The target is the N-terminal domain-containing region of a bacterial protein annotated as a type I restriction enzyme R subunit. Its binding site is mostly loops, with hydrophobic side chains set among charged ones.

Target sequence: MKYNHEKDMYSDVCKWLHQILESRFRDSKIEVHNLSEIHLARFISRQKIENLPPEWITWDIKVDVVGFVLRVNKPTLLAFVECKNSQLTLAHLSQILGYSRIVLPFLSFLLSPLGLSSSLSSLLQEYRRTDILEYYWEKGMIPRKIIVSKWNVESCNIDRNNIIGGSSL

Starting binder, a helical miniprotein: KKLSIDELLDILEGYVDGKISKKDFDKFLAGFSKKIRKRVKKLLKKLQKLKSKYNKKEFDKKGDHLLIIADAIVDAIN

Computed backbone of the complex, before any changes:
């Protein structure tokens, strides 16, 4: 294991997410922040981030890493990453799933350098319950899903060949 | 040159709004494989339907669904 503390993972993930969003949205201002210790609504208010749904004032949640895509005259897009320095569990998934259903981010990741626990892996892969990753659905559209992946500490990247859920990357 | 999501959607919207000619749009499409061209045309049809059905405010809200499709296309191109 390369990380002694989970907070060391946040810095690397912030840089990675910034690169991902910057490559996808070249005409937008990209901001990525470690918000593990501050409520999302408080950060939004303090930074005066605009073009969000009016209910943003109710977002009293803490998400480890949050990306903002600041678009001209269009809604601001969010990206979530939850980082764990332990194997990913159903409880971890439940937490970010709840956050994602509330906020409806464009992207939502659940990452660990240790990958998935055997139980979570079996549920998603052996029993094919990837439907539980869905956090936003509209008729006739592709649902938004949590992206679950092992985090490669050496490369500071996800393993695109082993992503469960969305594969937009 | 790599394509971004916002560049793809801006080109499609520009074509729908008449700001990009059919000639220029066909030139843009010709730069892609047959498979990618089909996906871009499908995305274009969805964008046209949303723009014809909804006012600007509703379109801006509902248009975020197109981002998922656009992301998949951009990922396949890049």
């Amino acid at each position: 294991m390369k990380y002694n503390h989970e907070k060391d993972m946040y810095s690397d993930v912030c840089k990675w997410l910034h690169q991902i969003l910057e490559s996808r949205f070249r005409d937008s201002k990209i901001e990525v922040h470690n918000l593990s210790e501050i409520h999302l609504a408080r950060f939004i208010s303090r930074q005066k981030i605009e073009n969000l749904p009016p209910e943003w004032i109710t977002w009293d949640i803490k998400v480890d890493v949050v990306g903002f895509v600041l678009r001209v005259n269009k809604p601001t897009l969010l990206a979530f990453v939850e980082c764990k320095n332990s194997q990913l569990t159903l409880a971890h998934l439940s937490q970010i799933l709840g956050y994602s259903r509330i906020v409806l981010p464009f992207l939502s990741f659940l990452l660990s350098p240790l990958g998935l626990s055997s139980s979570l892996s079996s549920l998603l892969q052996e029993y094919r319950r990837t439907d539980i990753l869905e956090y936003y659905w509209e008729k006739g559209m592709i649902p938004r899903k949590i992206i679950v992946s092992k985090w490669n500490v050496e490369s500071c990247n996800i393993d695109r060949n082993n992503i469960i859920g969305g594969s937009s990357l | 040159k790599k394509l971004s999501i916002d560049e793809l959607l801006d080109i499609l919207e520009g074509y729908v709004d008449g700001k990009i000619s059919k000639k220029d749009f066909d030139k843009f499409l010709a730069g892609f494989s047959k498979k990618i061209r089909k996906r871009v045309k499908k995305l274009l049809k969805k964008l046209q339907k949303l723009k014809s059905k909804y006012n600007k405010k509703e379109f801006d809200k509902k248009g975020d669904h197109l981002l998922i499709i656009a992301d998949a296309i951009v990922d396949a191109i890049n």

Every outcome reflects how a computer model rates a predicted structure, and none has been checked by experiment. Each candidate is compared with the parent sequence, the best design up to that point.

Q: The first candidate changes binder Glu13 to Pro, His65 to Tyr and Ile68 to Val. Glu13 grazes target Lys74, His65 hydrogen-bonds to target Tyr136 and Glu138, and Ile68 packs against target Phe106, Ile142 and Arg144. How does it fare?

A: It scores below the parent sequence, with no reliable placement on the target. Proline may disrupt the first helix, and valine offers less packing surface.

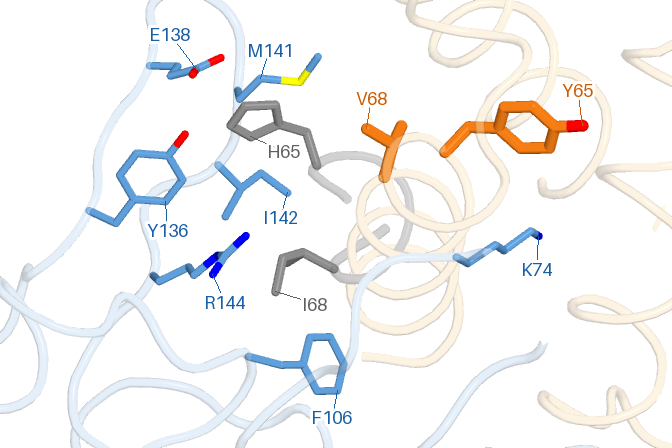
His65 to Tyr and Ile68 to Val are overlaid on the parent pose near target Phe106, Tyr136 and Glu138, with old side chains gray, new ones orange and target residues blue. These views use one predicted model apiece and draw its polar contacts as dashes; the description keeps to bonds found in a majority of the models.

Q: Binder Ile5 rests on target Arg24, Phe25 and Phe106, Leu67 on target Leu77 and Phe106, and Ile69 brushes target Ile142. What follows from Ile5 to Leu, Leu67 to Gly and Ile69 to Val?

A: The candidate scores below its parent and cannot be positioned with confidence. Glycine probably leaves a gap over the hydrophobic patch and loosens the fourth helix.

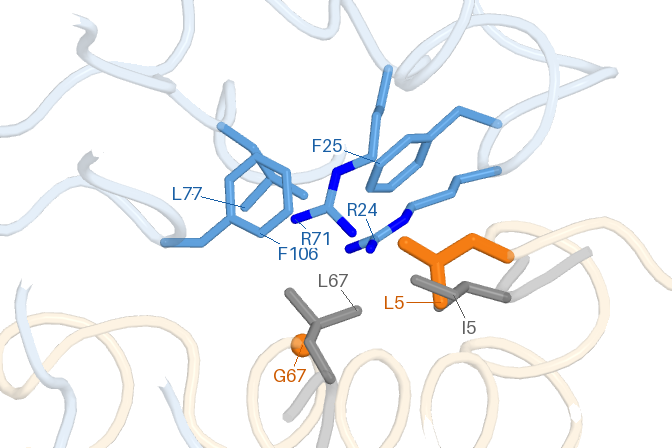
Ile5 to Leu and Leu67 to Gly are shown with target Phe25, Leu77 and Phe106.

Q: What about binder Ser4 to Thr, Lys56 to Thr and Asp64 to Glu? Ser4 touches target Arg24 and Arg26, Lys56 has no lasting contact, and Asp64 forms a salt bridge with target Arg71.

A: Mild as they look, these changes score below the parent, and the docking is uncertain. The contacts offer no clear explanation.

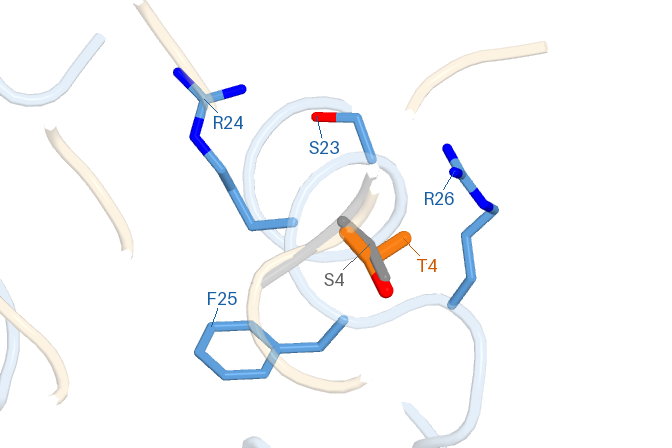
Ser4 to Thr is overlaid on the parent pose beside target Arg24 and Arg26.

Q: Binder Asp71 pairs with target Arg24, hydrogen-bonds to target Ser168 and touches target Phe106. How does Asp71 to Ala do alongside Ile5 to Val and His65 to Asn, at the target's Phe25 and Tyr136 contacts?

A: It scores below the parent, without a dependable pose. All three side chains shrink, which probably thins the interface.

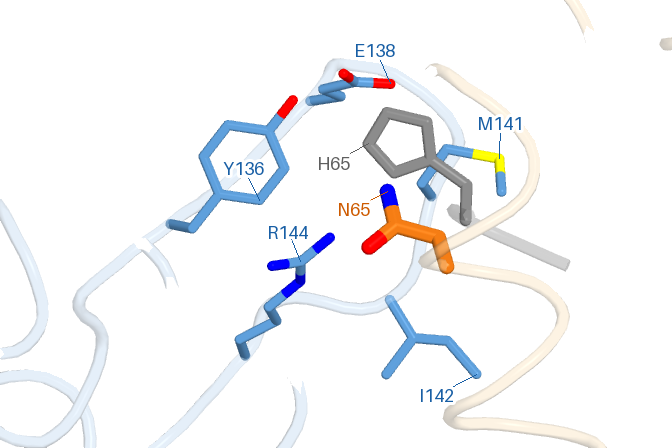
His65 to Asn is shown with target Tyr136, Glu138 and Met141.

Q: Suppose binder Glu13 to Gln, at the edge near target Lys74, joins Ile68 to Val and Asp71 to Ala, where both old residues touch target Phe106?

A: Again the candidate scores below the parent and finds no convincing position. Trimming two neighbors on one helix face may leave Phe106 poorly covered.

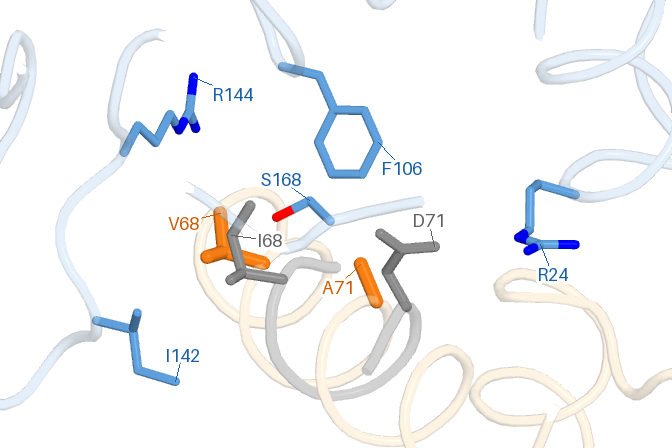
Asp71 to Ala and Ile68 to Val are shown with target Arg24, Phe106 and Ile142.

Q: Binder Glu7 makes a salt bridge with target Arg26, Lys46 skims target Gly140, and Asp60 skims target Asn73 and Pro75. What comes of Glu7 to Pro, Lys46 to Tyr and Asp60 to Tyr?

A: This candidate scores far above the parent and replaces it. Pro7 gives up the salt bridge, while Tyr46 packs on target Met141 and Tyr60 on target Pro75. The binder shifts, bringing its Ile36 and Val40 onto target Leu169 and its Leu43 onto target Met141. Binder Asp10 moves away from the like-charged target Asp27, and binder Asp64 leaves target Arg71. Broader hydrophobic contact by the third helix plausibly helps, though no single change can be credited.

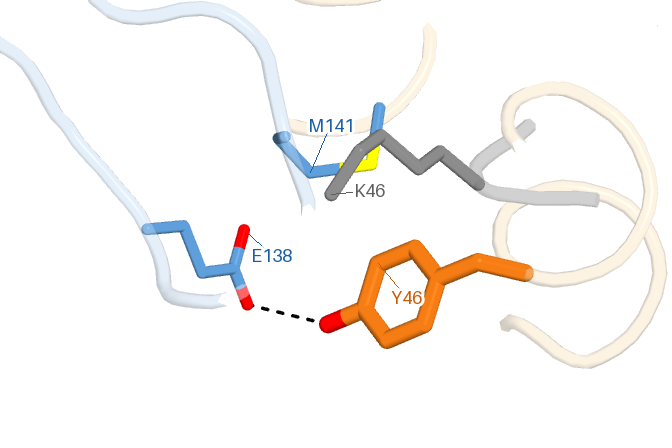
Lys46 to Tyr is shown near target Glu138 and Met141, with the old binder overlaid on the new pose.

Q: Binder Asp71 still meets target Arg24 and Phe106, Ala72 packs on target Leu169, and Ile73 just reaches that leucine. How do Asp71 to Asn, Ala72 to Gln and Ile73 to His compare?

A: They score far below the new parent, leaving the pose unresolved. Polar groups probably suit the leucine poorly, and asparagine loses a salt bridge without adding packing surface.

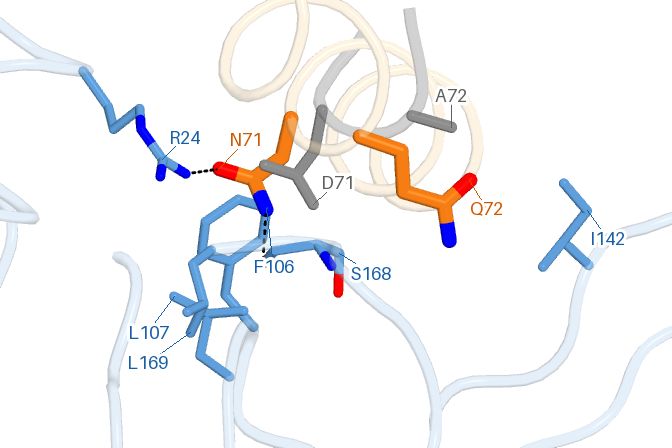
Asp71 to Asn and Ala72 to Gln are shown with target Arg24, Phe106 and Leu169.

Q: Binder Pro7 and Val74 have no stable target contacts, while Tyr46 lies on target Met141. What happens with Pro7 to Glu, Tyr46 to Lys and Val74 to Trp?

A: The result scores above the parent, and all three changes carry forward. Glu7 regains target Arg26, Lys46 packs on target Gly140 and Met141, and Trp74 lies against target Arg24. A broad aromatic ring suits arginine's flat, charged end, so both it and the restored salt bridge may contribute.

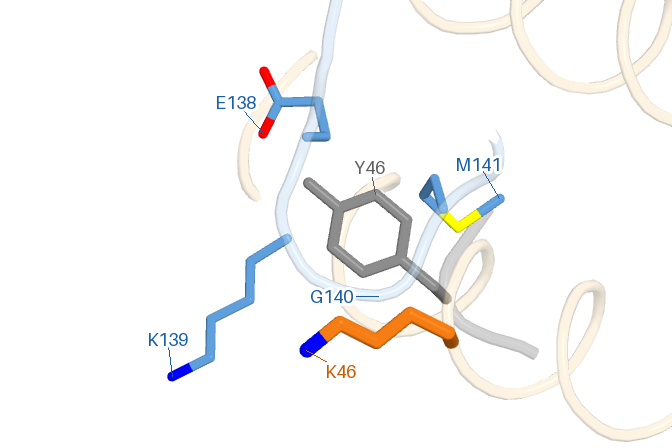
Tyr46 to Lys is shown with target Gly140 and Met141.

Q: Binder Asp6 packs on target Phe25 and hydrogen-bonds to target Ser28 and the Asp27 backbone. Tyr54 hydrogen-bonds to target Glu138, and Ile73 grazes target Leu169. What of Asp6 to Glu, Tyr54 to Glu and Ile73 to Trp?

A: The candidate scores far below its parent, with no trustworthy pose. Glu54 may repel target Glu138, and the longer Glu6 may overshoot its hydrogen-bond partners.

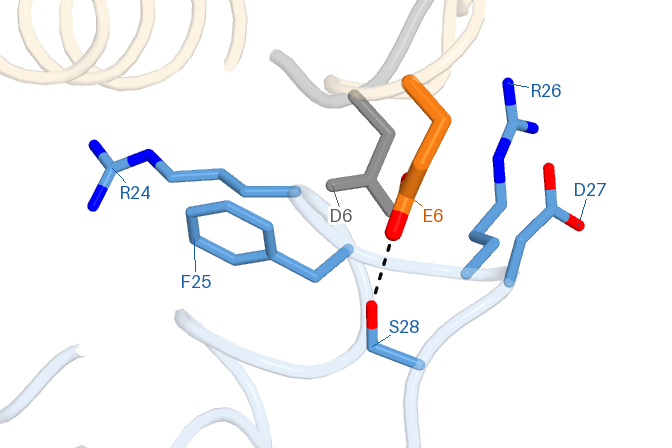
Asp6 to Glu is shown with target Phe25, Asp27 and Ser28.

Q: Next come binder Arg39 to Phe, Lys61 to His and Asp64 to Glu. Arg39 rests on target Leu169, Lys61 brushes target Tyr136, and Asp64 now pairs with target Arg144. Where does this land?

A: It scores far below the parent, and the model cannot settle on a placement. Glu64 keeps its charge but may be too long here, although either companion change could be responsible.

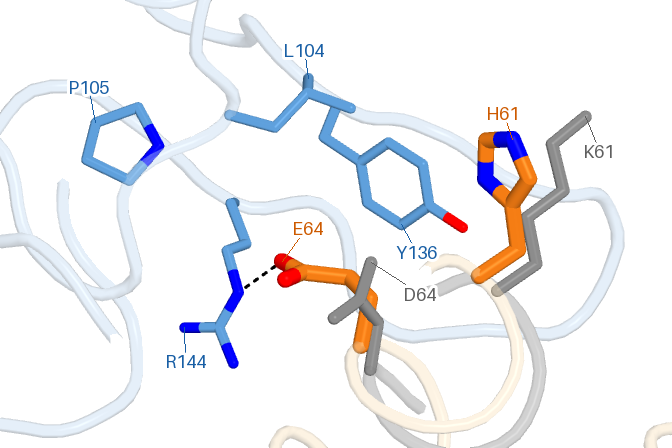
Asp64 to Glu and Lys61 to His are shown with target Tyr136 and Arg144.

Q: Binder Asp6 bonds to the target loop at Asp27, His65 bonds to target Tyr136, and Ile68 nestles among target Tyr136, Ile142 and Arg144. How do Asp6 to Tyr, His65 to Lys and Ile68 to Trp fare?

A: Together they score far below the parent, with the binder's position in doubt. The large rings may crowd closely fitted spots, and lysine cannot mimic histidine's flat shape.

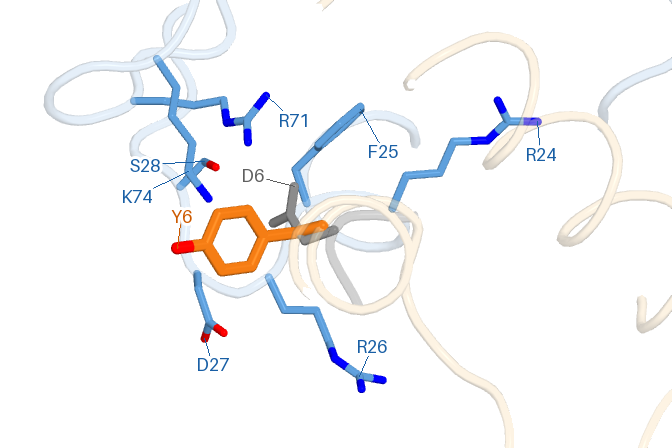
Asp6 to Tyr is shown with target Phe25, Asp27 and Ser28.

Q: Binder Ser4 touches target Arg26, Leu67 covers target Phe25, Leu77 and Phe106, and Ala72 meets target Ser168 and Leu169. What is the effect of Ser4 to Glu, Leu67 to Asn and Ala72 to Ile?

A: No credible pose emerges from a candidate that scores far below the parent. Asparagine, like glycine earlier, probably covers the hydrophobic patch poorly, and isoleucine may not fit alanine's space.

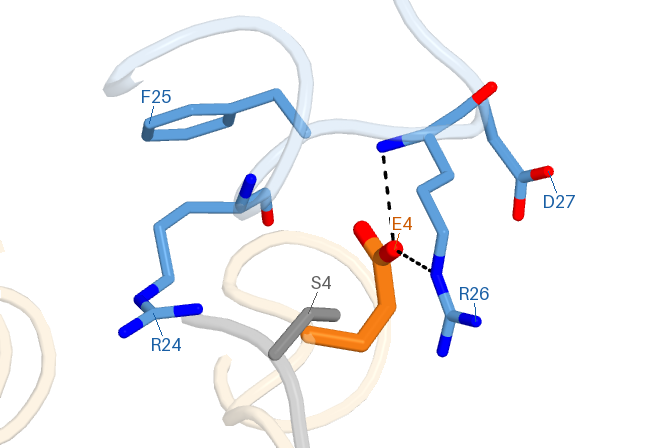
Ser4 to Glu is shown with target Arg24, Arg26 and Asp27.

Q: Binder Leu9 lightly touches target Arg71 and Lys74, Tyr60 has no persistent contact now, and Asp71 packs on target Phe106. What do Leu9 to Asn, Tyr60 to Asp and Asp71 to Tyr bring?

A: This candidate scores above the parent and takes its place. Asn9 stays marginal and Asp60 makes no regular contact, but Tyr71 spans target Phe106, Leu107 and Ser167. Binder Ser4 gains target Arg24, binder Phe59 gains target Asn51, and binder Asp64 takes over from His65 in bonding to target Tyr136. The wider packing at position 71 is a plausible cause, though it is not tested alone.

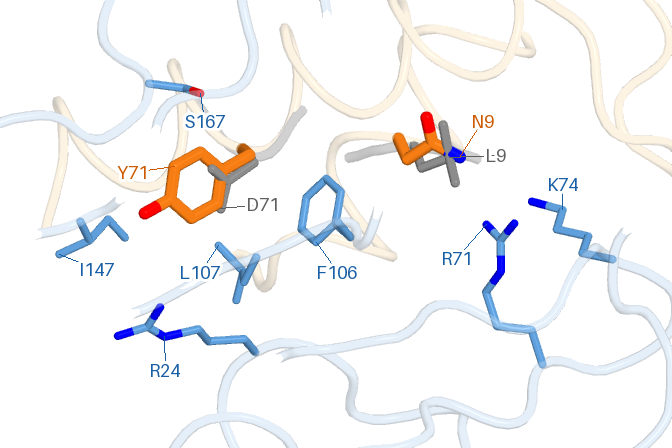
Asp71 to Tyr and Leu9 to Asn are shown with target Arg71, Lys74, Phe106, Leu107 and Ser167.

Q: Binder Leu50 and Lys61 both pack on target Glu138, Lys61 adding a salt bridge, while Tyr71 covers target Phe106, Leu107 and Ser167. How do Leu50 to Asp, Lys61 to Met and Tyr71 to Phe do?

A: They score below the parent. Phe71 keeps the same partners, but Asp50 loses contact and Met61 instead makes a backbone hydrogen bond with target Arg144. Binder Lys62 gains target Tyr136 as binder Asp64 loses its bond there. Removing a positive charge and adding a negative one near target Glu138 probably hurts.

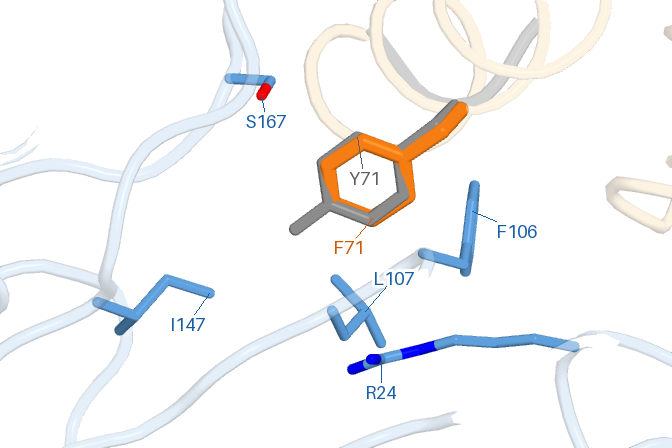
Tyr71 to Phe is shown with target Phe106, Leu107 and Ser167.

Q: Binder Ile36 and Ile73 pack on target Leu169, and Lys61 pairs with target Glu138. What results from Ile36 to Asp, Lys61 to Asn and Ile73 to Val?

A: The candidate scores below the parent. Asp36 still meets target Leu169, but Val73 hardly reaches it. Asn61 trades its salt bridge for target Pro53 and a backbone hydrogen bond with target Arg144, while binder Asp64 leaves target Tyr136 and pairs with target Arg71. The lost charge pair and poorer hydrophobic cover are likely costs.

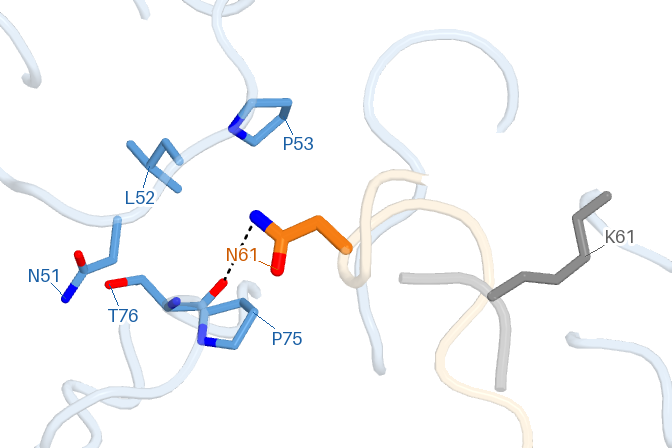
Lys61 to Asn is shown near target Asn51, Pro53 and Pro75, with the old binder overlaid on the new pose.

The best design overall is the candidate that introduces Tyr71. It scores far above the start, with a confidently predicted interface, and its net changes are Leu9 to Asn, Asp71 to Tyr and Val74 to Trp.

Final binder: KKLSIDELNDILEGYVDGKISKKDFDKFLAGFSKKIRKRVKKLLKKLQKLKSKYNKKEFDKKGDHLLIIAYAIWDAIN

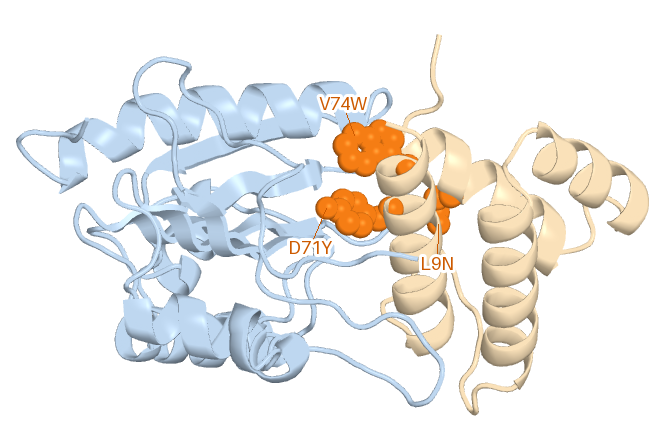
The final complex shows the target in pale blue and the binder in pale orange, with side chains that differ from the start as orange spheres.

The predictions favor hydrophobic binder residues at Ile5, Leu67 and Ile68 over the target patch of Phe25, Leu77, Phe106 and Ile142. They also favor aromatic rings at binder positions 71 and 74, against target Phe106 and Arg24 respectively. Binder Leu43 and His65 cover target Met141, while Ile36, Ile73 and a small Ala72 surround target Leu169.

Around this packing, the favored design keeps a short, hydrogen-bonding Asp6 and complementary charges: binder Glu7, Asp64 and Asp75 meet target Arg26, Arg144 and Arg160, and binder Lys61 meets target Glu138. Because the changes come in groups, individual preferences remain inferences. The predictions argue against shrinking or polarizing the hydrophobic contacts, enlarging binder positions 6, 64, 68 or 72, and placing acidic side chains beside target Glu138.